User: What surface does this minibinder cover on its target, ribosomal RNA small subunit methyltransferase E from Pseudomonadota?

Target sequence: MTAPPWFYGPGLKERPAFFDLAPEESRHLAGSRRLRVGDDITVFDGVGTTAAGQVLEMDSRQLKVRVALAGYQSVDEDLPRIHLMSAVPKGDRQSTLLDMATQLGMSDYTPLLCERSTSVPGERAAARWQRIMIEACKQSRRPWIPRIHSATGLKTVTTGKRSVRQMMIVADLTGGRMSQLSALYLDEIVLLVGPEGGFSSAEIDQIHEAGTTLVALGSTVLRTETAAVTLVSATLNFLRGRS

Starting binder sequence: MSDGDEERAETIKRIREYLTVIRMPIKFLERSLREGSMTEEDLKEDVAHLAKAIKEAAELVKKL

The two are predicted to dock like this:
């Protein structure tokens, strides 16, 4: 049997019995998914809560879909949180990065401003990226949508105060193997990935002075989005192996 | 016919909607238990949700 499709519905904290989907989600339900009254769905709020839903009413003139909700479940966010801080690759590659990293289990994203960065996020970038990550959560059935943070310079990241329960990892060809890490009792792992042209010499010095862990992802040079997705995947796989 | 008939029909519709909410958990509870995803807190919340739906449906029945 095929599991019910997922739809985004913020505002599940009060566990309502009835819920009106936003127009965009209603359009997807009625148009793209071609669901009907009586069909099953899942609604998630993006902060860990899901509910089983059943379509009660569809108003095609107003693009409104009303659902009954029950069977609420709340899932705590997994620890450690995986916070990716990467240079923003151009165009569709950023969309690919966010889509894949979200499906893998990334919890937080920060656009990293580097000396060799070629892209700086515009005012509308966060909204667009949020939509990408919502759709990735629907596909992967993740109830936690990653949080998007403000663009941040590498110096700020590397000189900031860090908790003993936070680890910082950089993808670098000179790094060691992931198996050398000690990940016990961490709240957060920060993953740093540079732009296509790499970090500058000054940036590399900042990274070393910050006491970051350098990890090699392989023997070849990777594009920013490839390195980011690979580092997220390798980190999560390493964490599962220690259970 | 009358405003009373329309109001009664709407009340019956709302009662049926709450009955849907009451019946849904059996289908999904069995799935959640099979998958091992149900916590004690989730169960308590499901029971509270059901109790609220039953109370609301009962209040609507009084209007008939």
């Amino acid at each position: 049997m095929t599991a019910p499709p997922w739809f985004y519905g913020p505002g599940l904290k009060e566990r309502p019995a009835f819920f009106d989907l936003a127009p965009e989600e209603s359009r997807h339900l009625a148009g793209s998914r071609r669901l009907r009254v009586g069909d099953d769905i899942t609604v998630f709020d993006g902060v860990g809560t899901t509910a089983a839903g059943q379509v009660l009413e569809m108003d095609s003139r107003q693009l409104k879909v009303r659902v009954a909700l029950a069977g609420y479940q709340s899932v705590d966010e997994d620890l450690p949180r995986i916070h990716l801080m990467s240079a923003v690759p151009k165009g569709d590659r950023q969309s690919t990065l966010l889509d894949m990293a979200t499906q893998l289990g990334m919890s937080d994203y920060t656009p990293l401003l580097c000396e060799r960065s070629t892209s700086v996020p515009g005012e509308r970038a966060a909204a667009r990226w949020q939509r990408i990550m919502i759709e990735a959560c629907k596909q992967s059935r993740r109830p936690w949508i990653p949080r998007i943070h403000s663009a941040t310079g590498l110096k700020t990241v590397t000189t900031g105060k860090r908790s003993v329960r936070q680890m910082m990892i950089v993808a670098d060809l000179t790094g060691g193997r992931m198996s050398q890490l000690s990940a016990l009792y961490l709240d957060e792992i920060v993953l740093l990935v540079g732009p296509e042209g790499g970090f500058s010499s000054a940036e590399i010095d900042q990274i070393h002075e910050a006491g970051t862990t350098l990890v090699a992802l392989g023997s070849t040079v990777l594009r920013t989005e490839t390195a980011a997705v690979t580092l997220v995947s390798a980190t999560l796989n390493f964490l599962r192996g220690r259970s | 016919m009358s405003d009373g008939d329309e109001e009664r029909a709407e009340t019956i519709k709302r009662i049926r909607e709450y009955l849907t909410v009451i019946r849904m958990p059996i289908k999904f509870l069995e799935r959640s238990l099979r998958e091992g995803s149900m916590t004690e807190e989730d169960l308590k919340e499901d029971v509270a949700h059901l109790a609220k739906a039953i109370k609301e449906a009962a209040e609507l029945v009084k209007k008939l």

Advisor: The site is a patch of beta strands and adjoining loops toward the target's N-terminus. Every structure and binding effect here is a model's plausible estimate, and none is a measurement. Each variant is compared with the parent, the best design up to that point.

User: What does Pro25→Ser do in the binder's first helix? The starting design has no reliable placement on the target, so the proline's contacts are unknown.

Advisor: Predicted binding is much stronger, and this variant becomes the parent. Ser25 only grazes target Ala70, which hardly explains the gain. Proline lacks a backbone NH and distorts helices, so its removal probably lets the helix lie properly against the target.

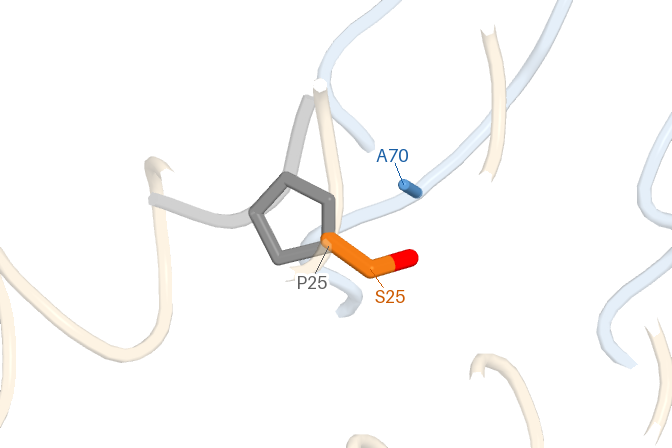
Pro25→Ser beside target Ala70, with the old side chain gray, the new one orange and target residues blue. The close-ups each come from a single predicted structure, whose polar contacts are dashed; the description keeps to bonds found in a majority of the models.

User: What about Val21→Ala + Ser25→Arg? Val21 rests on target Ala17, Phe18 and Ala68, while Ser25 brushes Ala70.

Advisor: The pair is a far poorer predicted binder, with no dependable docking arrangement left. Alanine may give up useful hydrophobic contact, and arginine may crowd the interface, but their effects cannot be separated.

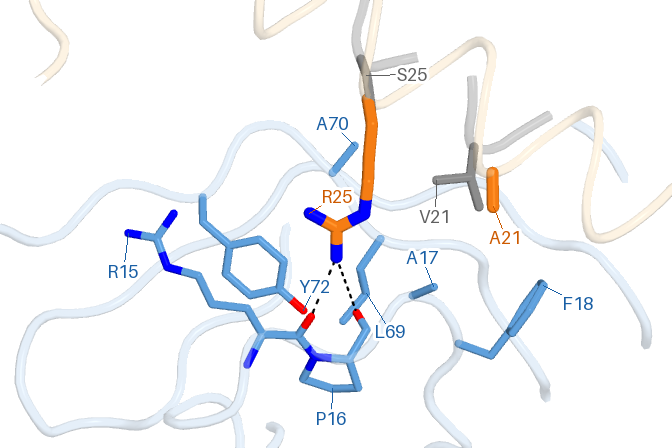
Val21→Ala + Ser25→Arg with target Arg15, Pro16, Ala17, Phe18, Leu69, Ala70 and Tyr72.

User: In the second helix, His49 hydrogen-bonds to the target backbone at Arg15 and Leu69 and lies against Ala17, Ala70 and Tyr72. How does His49→Tyr fare?

Advisor: It is predicted to strengthen binding and is carried forward. Tyr49 packs against target Arg15, Ala17, Leu69, Ala70 and Tyr72 and bonds to the backbone of Pro16 and Leu69, while binder Glu45 stops packing on Arg15. The larger ring likely fills the space between these loops better.

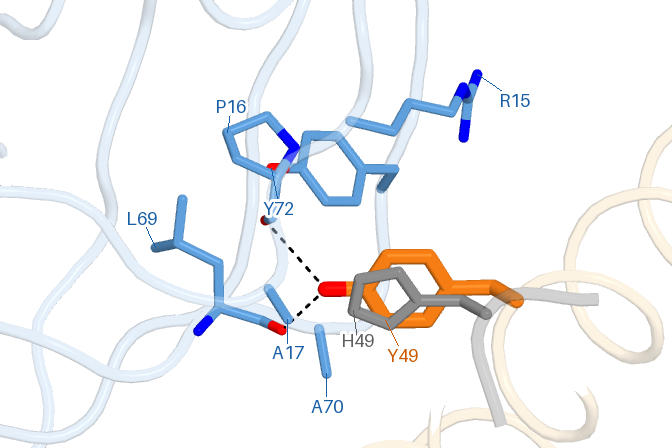
His49→Tyr among target Arg15, Pro16, Ala17, Leu69, Ala70 and Tyr72.

User: And Met38→Val, in the binder's loop? The methionine has no lasting contact with the target.

Advisor: Predicted binding is essentially unchanged, so the parent stays. Valine makes no consistent contact here either, which presumably explains the indifference.

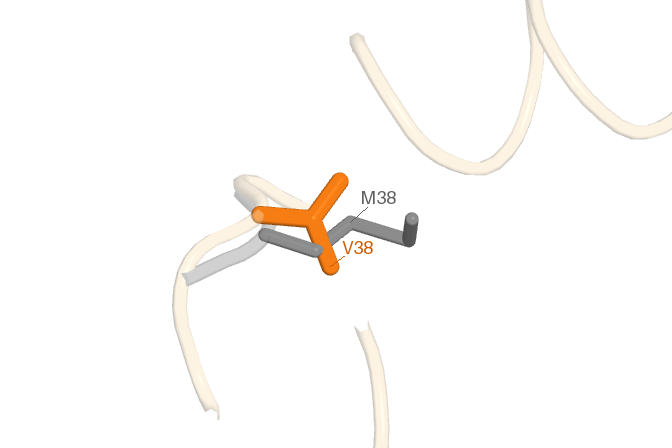
Met38→Val, with no target residue near enough to draw.

User: Binder Glu45 forms a salt bridge with target Arg15. What happens with Glu45→Gly?

Advisor: The substitution is predicted to be tolerated, without a gain, and is not kept. Gly45 scarcely reaches Arg15, so the salt bridge seems to contribute little, as is common for charge pairs exposed to water.

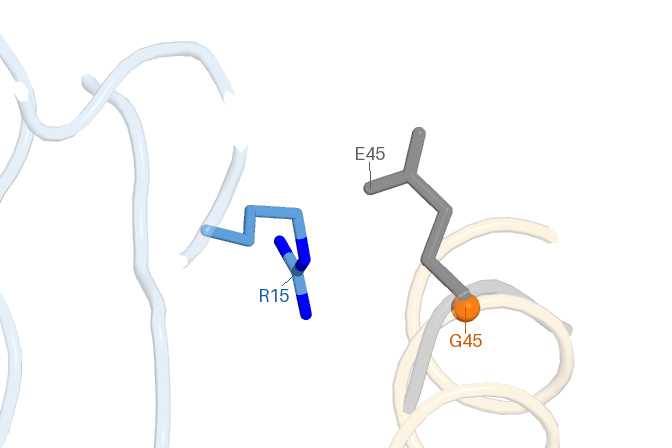
Glu45→Gly beside target Arg15.

User: What about Glu45→Trp + Tyr49→Ile? Glu45 pairs with target Arg15, and Tyr49 sits between the loops carrying Ala17 and Tyr72.

Advisor: The modelled interaction gets weaker. Trp45 lies on Arg15, but Ile49 touches only Tyr72 and has no backbone hydrogen bonds to the target. Binder Asp42 picks up target Arg15 and Gln73, and binder Phe28 shifts from Gln73 to Ala52. Losing the ring at 49 is the likelier cause, though tryptophan may contribute.

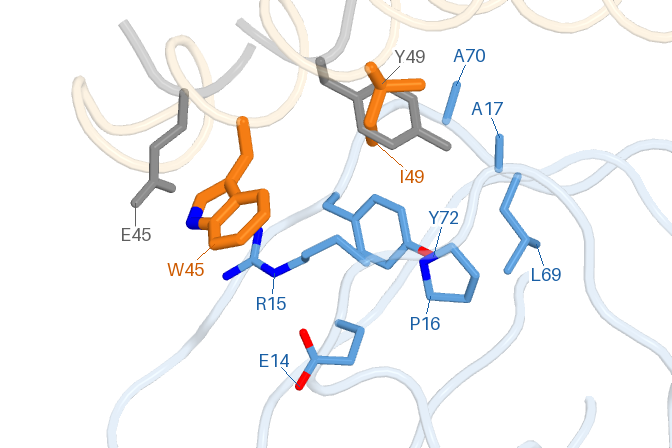
Glu45→Trp + Tyr49→Ile with target Glu14, Arg15, Pro16, Ala17, Leu69, Ala70 and Tyr72.

User: How does Tyr49→Phe compare? Besides its packing, the tyrosine bonds to the target backbone at Pro16 and Leu69.

Advisor: Predicted binding holds about level, and tyrosine stays. Phe49 loses those bonds and the Leu69 contact but still meets Arg15, Ala17, Ala70 and Tyr72. This suggests that the ring matters more than the hydroxyl.

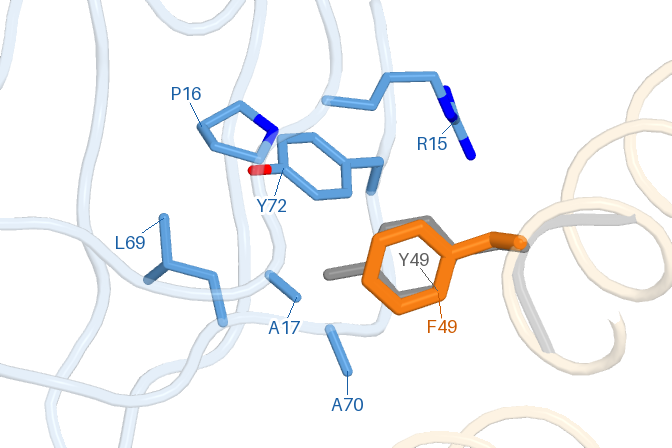
Tyr49→Phe among target Arg15, Pro16, Ala17, Leu69, Ala70 and Tyr72.

User: What does Arg14→Met do? This first-helix arginine has no regular partner on the target.

Advisor: It makes no appreciable difference to predicted binding and is not adopted. Met14 also lacks a partner, so the position appears peripheral.

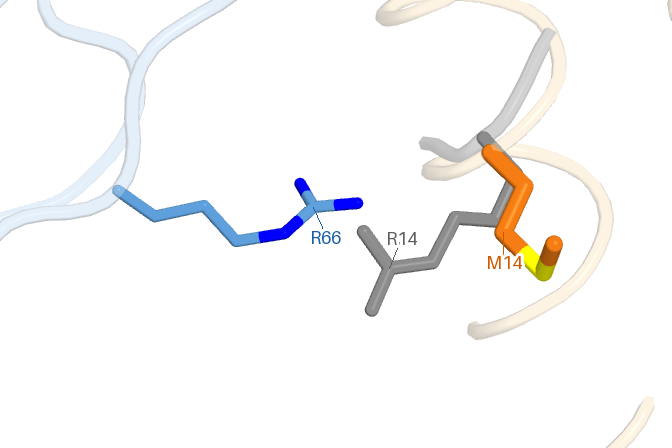
Arg14→Met near target Arg66.

User: Consider Val21→Ala + Asp46→Glu. Val21 contacts target Ala17, Phe18 and Ala68, and Asp46 just skims Tyr72.

Advisor: Together they are predicted to weaken binding. Ala21 leaves the valine's partners and only brushes Leu69 and Ala70. Glu46 packs on target Gly71 and bonds to the backbone of Gly71 and Tyr72. Binder Asp42 gains Gln73 and Ser74, but Tyr49 loses Arg15 and Pro16. Lost hydrophobic packing at 21 may outweigh the new bonds, although neither substitution is tested alone.

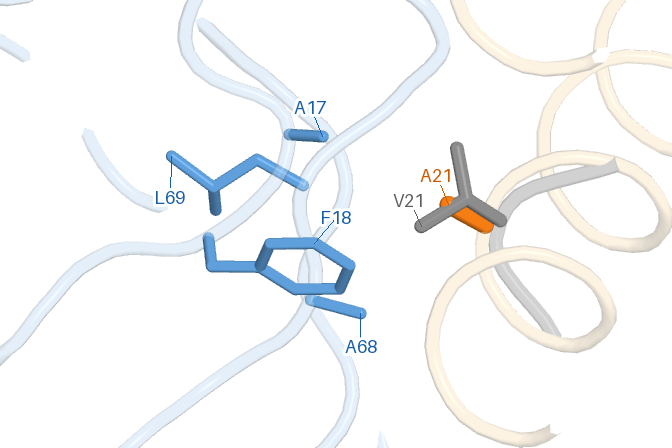
The Val21→Ala substitution with target Ala17, Phe18, Ala68 and Leu69.

User: Binder Thr20 leans on target Leu56. What comes of Thr20→Phe?

Advisor: Predicted binding is much weaker. Phe20 reaches Gln54, Leu56 and Ala68, while binder Val21 loses Ala68. The contacts alone do not account for such a drop; perhaps the bulky ring keeps the helix from seating on the strands.

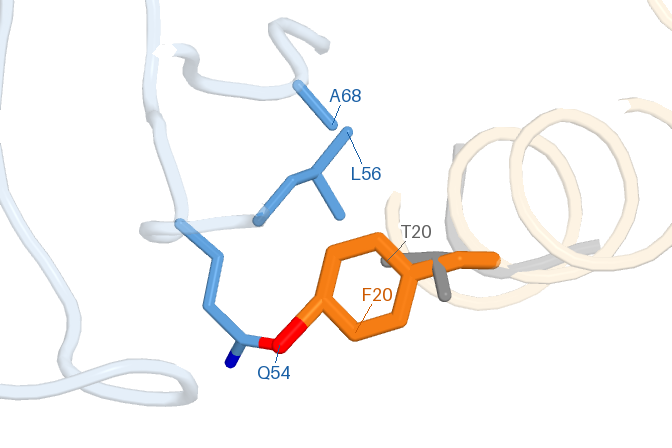
Thr20→Phe with target Gln54, Leu56 and Ala68.

User: What about Met38→Val + Asp46→Asn? Met38 has no stable target contact, and Asp46 lightly touches Tyr72.

Advisor: This is a better predicted binder and becomes the parent. Asn46 packs on target Gly71 and hydrogen-bonds to the backbone of Gly71 and Tyr72. Val38 and binder Asp42 now meet Gln73, Asp42 bonds to the Ser74 backbone, and Val21 loses Ala68.

Since Val38 alone is neutral, Asn46 is the likelier driver, though they may cooperate. An uncharged amide can both donate and accept hydrogen bonds, which suits exposed backbone. Glu46 reaches the same residues in a weaker variant, so those contacts do not guarantee a gain.

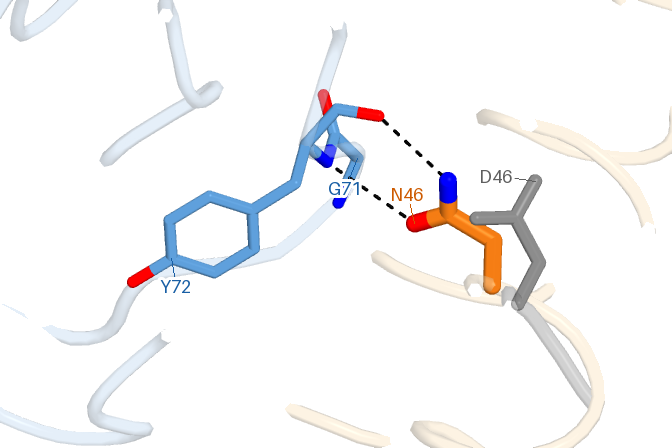
The Asp46→Asn substitution beside target Gly71 and Tyr72.

User: In the first helix, Tyr18 rests on target Phe18, and Phe28 on target Gly71 and Gln73. How does Tyr18→Gln + Phe28→Leu fare?

Advisor: The combination is predicted to be very damaging. Gln18 still touches target Phe18, while Leu28 contacts Ala52, Ala70 and Gly71 but not Gln73. Binder Met24 loses Ala52, and Asn46 loses its bond to Gly71. Either aromatic ring could be supplying a broad packing face that its replacement cannot match.

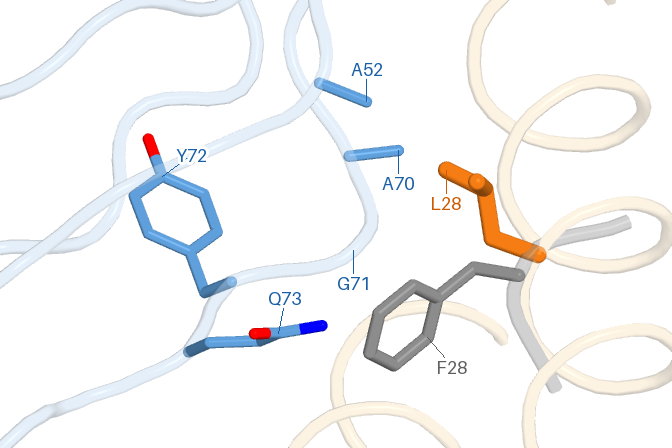
The Phe28→Leu substitution with target Ala52, Ala70, Gly71, Tyr72 and Gln73.

User: And Met24→Tyr + Phe28→Gln? Met24 spans target Ala52, Gly53, Gln54, Ala68, Leu69 and Ala70, with Phe28 on Gly71 and Gln73.

Advisor: The modelled interaction gets far weaker. Tyr24 hydrogen-bonds to target Asp40 and the Gly53 backbone but abandons Ala68, Leu69 and Ala70. Gln28 settles on Ala52, Ala70 and Gly71, and Asn46 again loses its Gly71 bond. Binder Lys27 gains a salt bridge to Asp40, and Thr20 meets Leu56. The new polar links apparently cannot replace close nonpolar packing, though neither substitution can be blamed individually.

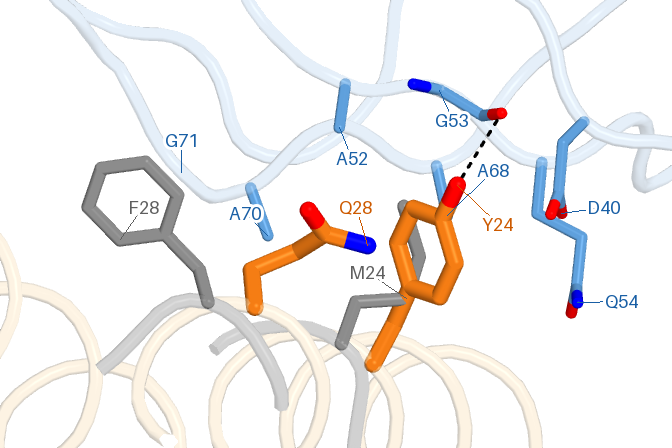
Met24→Tyr + Phe28→Gln with target Asp40, Ala52, Gly53, Gln54, Ala68, Ala70 and Gly71.

User: Binder Glu17 packs on target Phe18 and Leu56, pairs with Arg66 and sits near the like-charged Glu57. What does Glu17→Gln do?

Advisor: Predicted binding is about the same, so glutamate remains. Gln17 preserves the packing and hydrogen-bonds to Glu57 but gives up the Arg66 salt bridge. Relieved repulsion and lost attraction may roughly cancel.

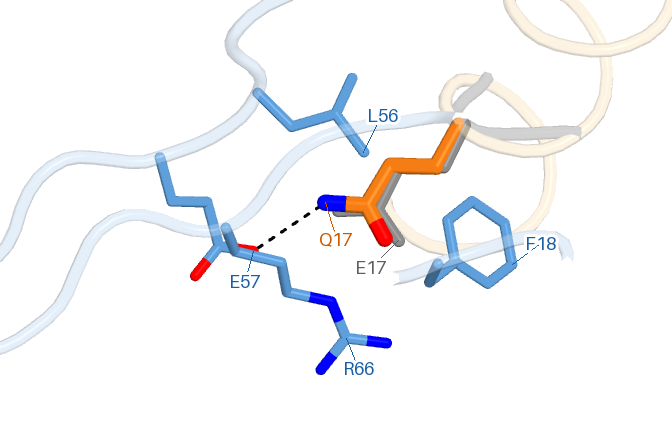
Glu17→Gln with target Phe18, Leu56, Glu57 and Arg66.

User: What about Lys13→Asp + Ser25→Met? Lys13 forms a salt bridge with target Glu57, and Ser25 grazes Ala70.

Advisor: This variant is a poorer predicted binder. Asp13 has no persistent contact, and Met25 presses on Ala70. Binder Lys27 pairs with target Asp40, but Asn46 loses its Gly71 bond and Tyr49 its packing on Leu69. Methionine may nudge the second helix away, or aspartate may be unwelcome near Glu57.

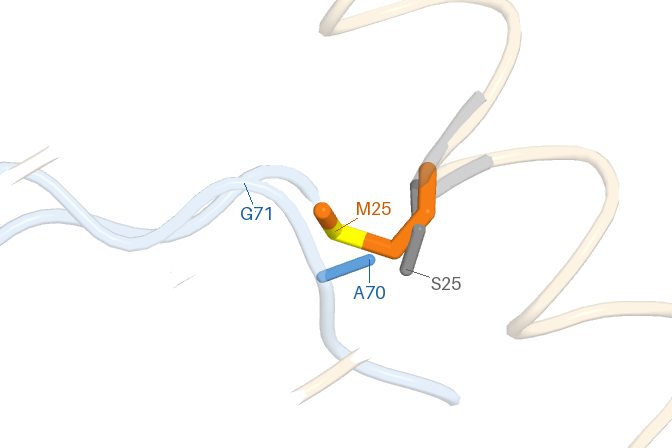
The Ser25→Met substitution beside target Ala70 and Gly71.

User: How does Lys13→Arg fare, given the lysine's bridge to target Glu57?

Advisor: It is predicted to be tolerated, with no advantage, and lysine stays. Arg13 holds no steady contact, binder Thr20 meets Leu56, and Glu17 no longer sits close to Glu57. The bridge itself therefore looks dispensable.

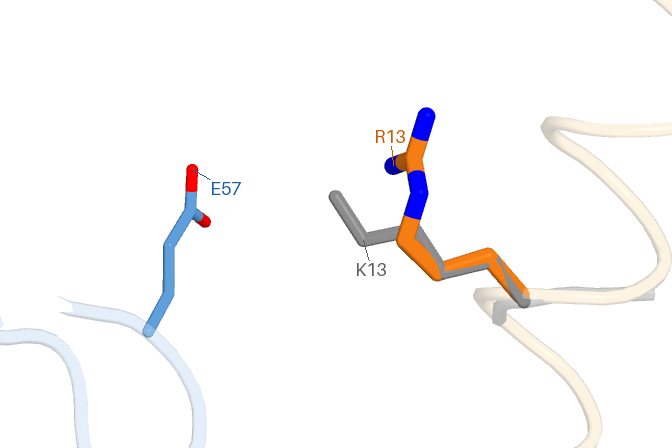
Lys13→Arg near target Glu57.

User: Which design comes out best, and what does this target want from a binder?

Advisor: The best carries Pro25→Ser + Met38→Val + Asp46→Asn + His49→Tyr. Its predicted binding is far stronger than the start's, with a confidently modelled interface.

Final sequence: MSDGDEERAETIKRIREYLTVIRMSIKFLERSLREGSVTEEDLKENVAYLAKAIKEAAELVKKL

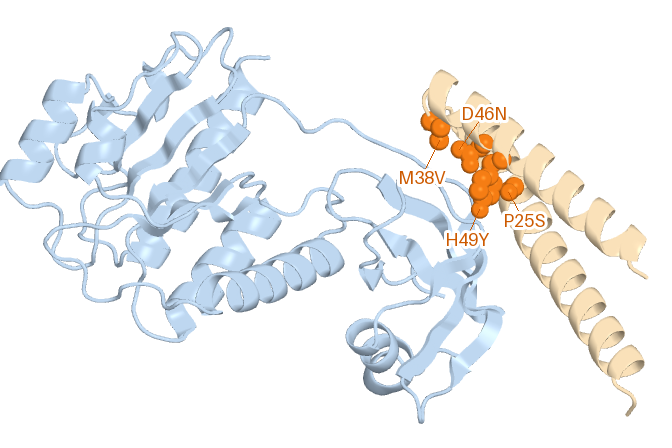
The final complex, with the target pale blue, the binder pale orange and side chains that differ from the start as orange spheres.

The predictions favor a proline-free first helix lying close to the target's strands. Binder Met24 covers the alanine-rich center, Val21 and Tyr18 meet target Phe18, and Phe28 covers Gly71 and Gln73. These hydrophobic and aromatic side chains look worth keeping, though the evidence comes from paired substitutions. Small residues appear to suit positions 20 and 25.

On the second helix, the predictions favor tyrosine or phenylalanine at 49, between target Ala17 and Tyr72, and probably asparagine at 46, facing the backbone of Gly71 and Tyr72, with Val38 and Asp42 beside Gln73. The salt bridges from binder positions 13, 17 and 45 each seem optional. The changes to avoid are proline at 25, a bulky ring at 20 and, less certainly, long side chains at 25, alanine at 21 or the loss of the rings at 28 and 49.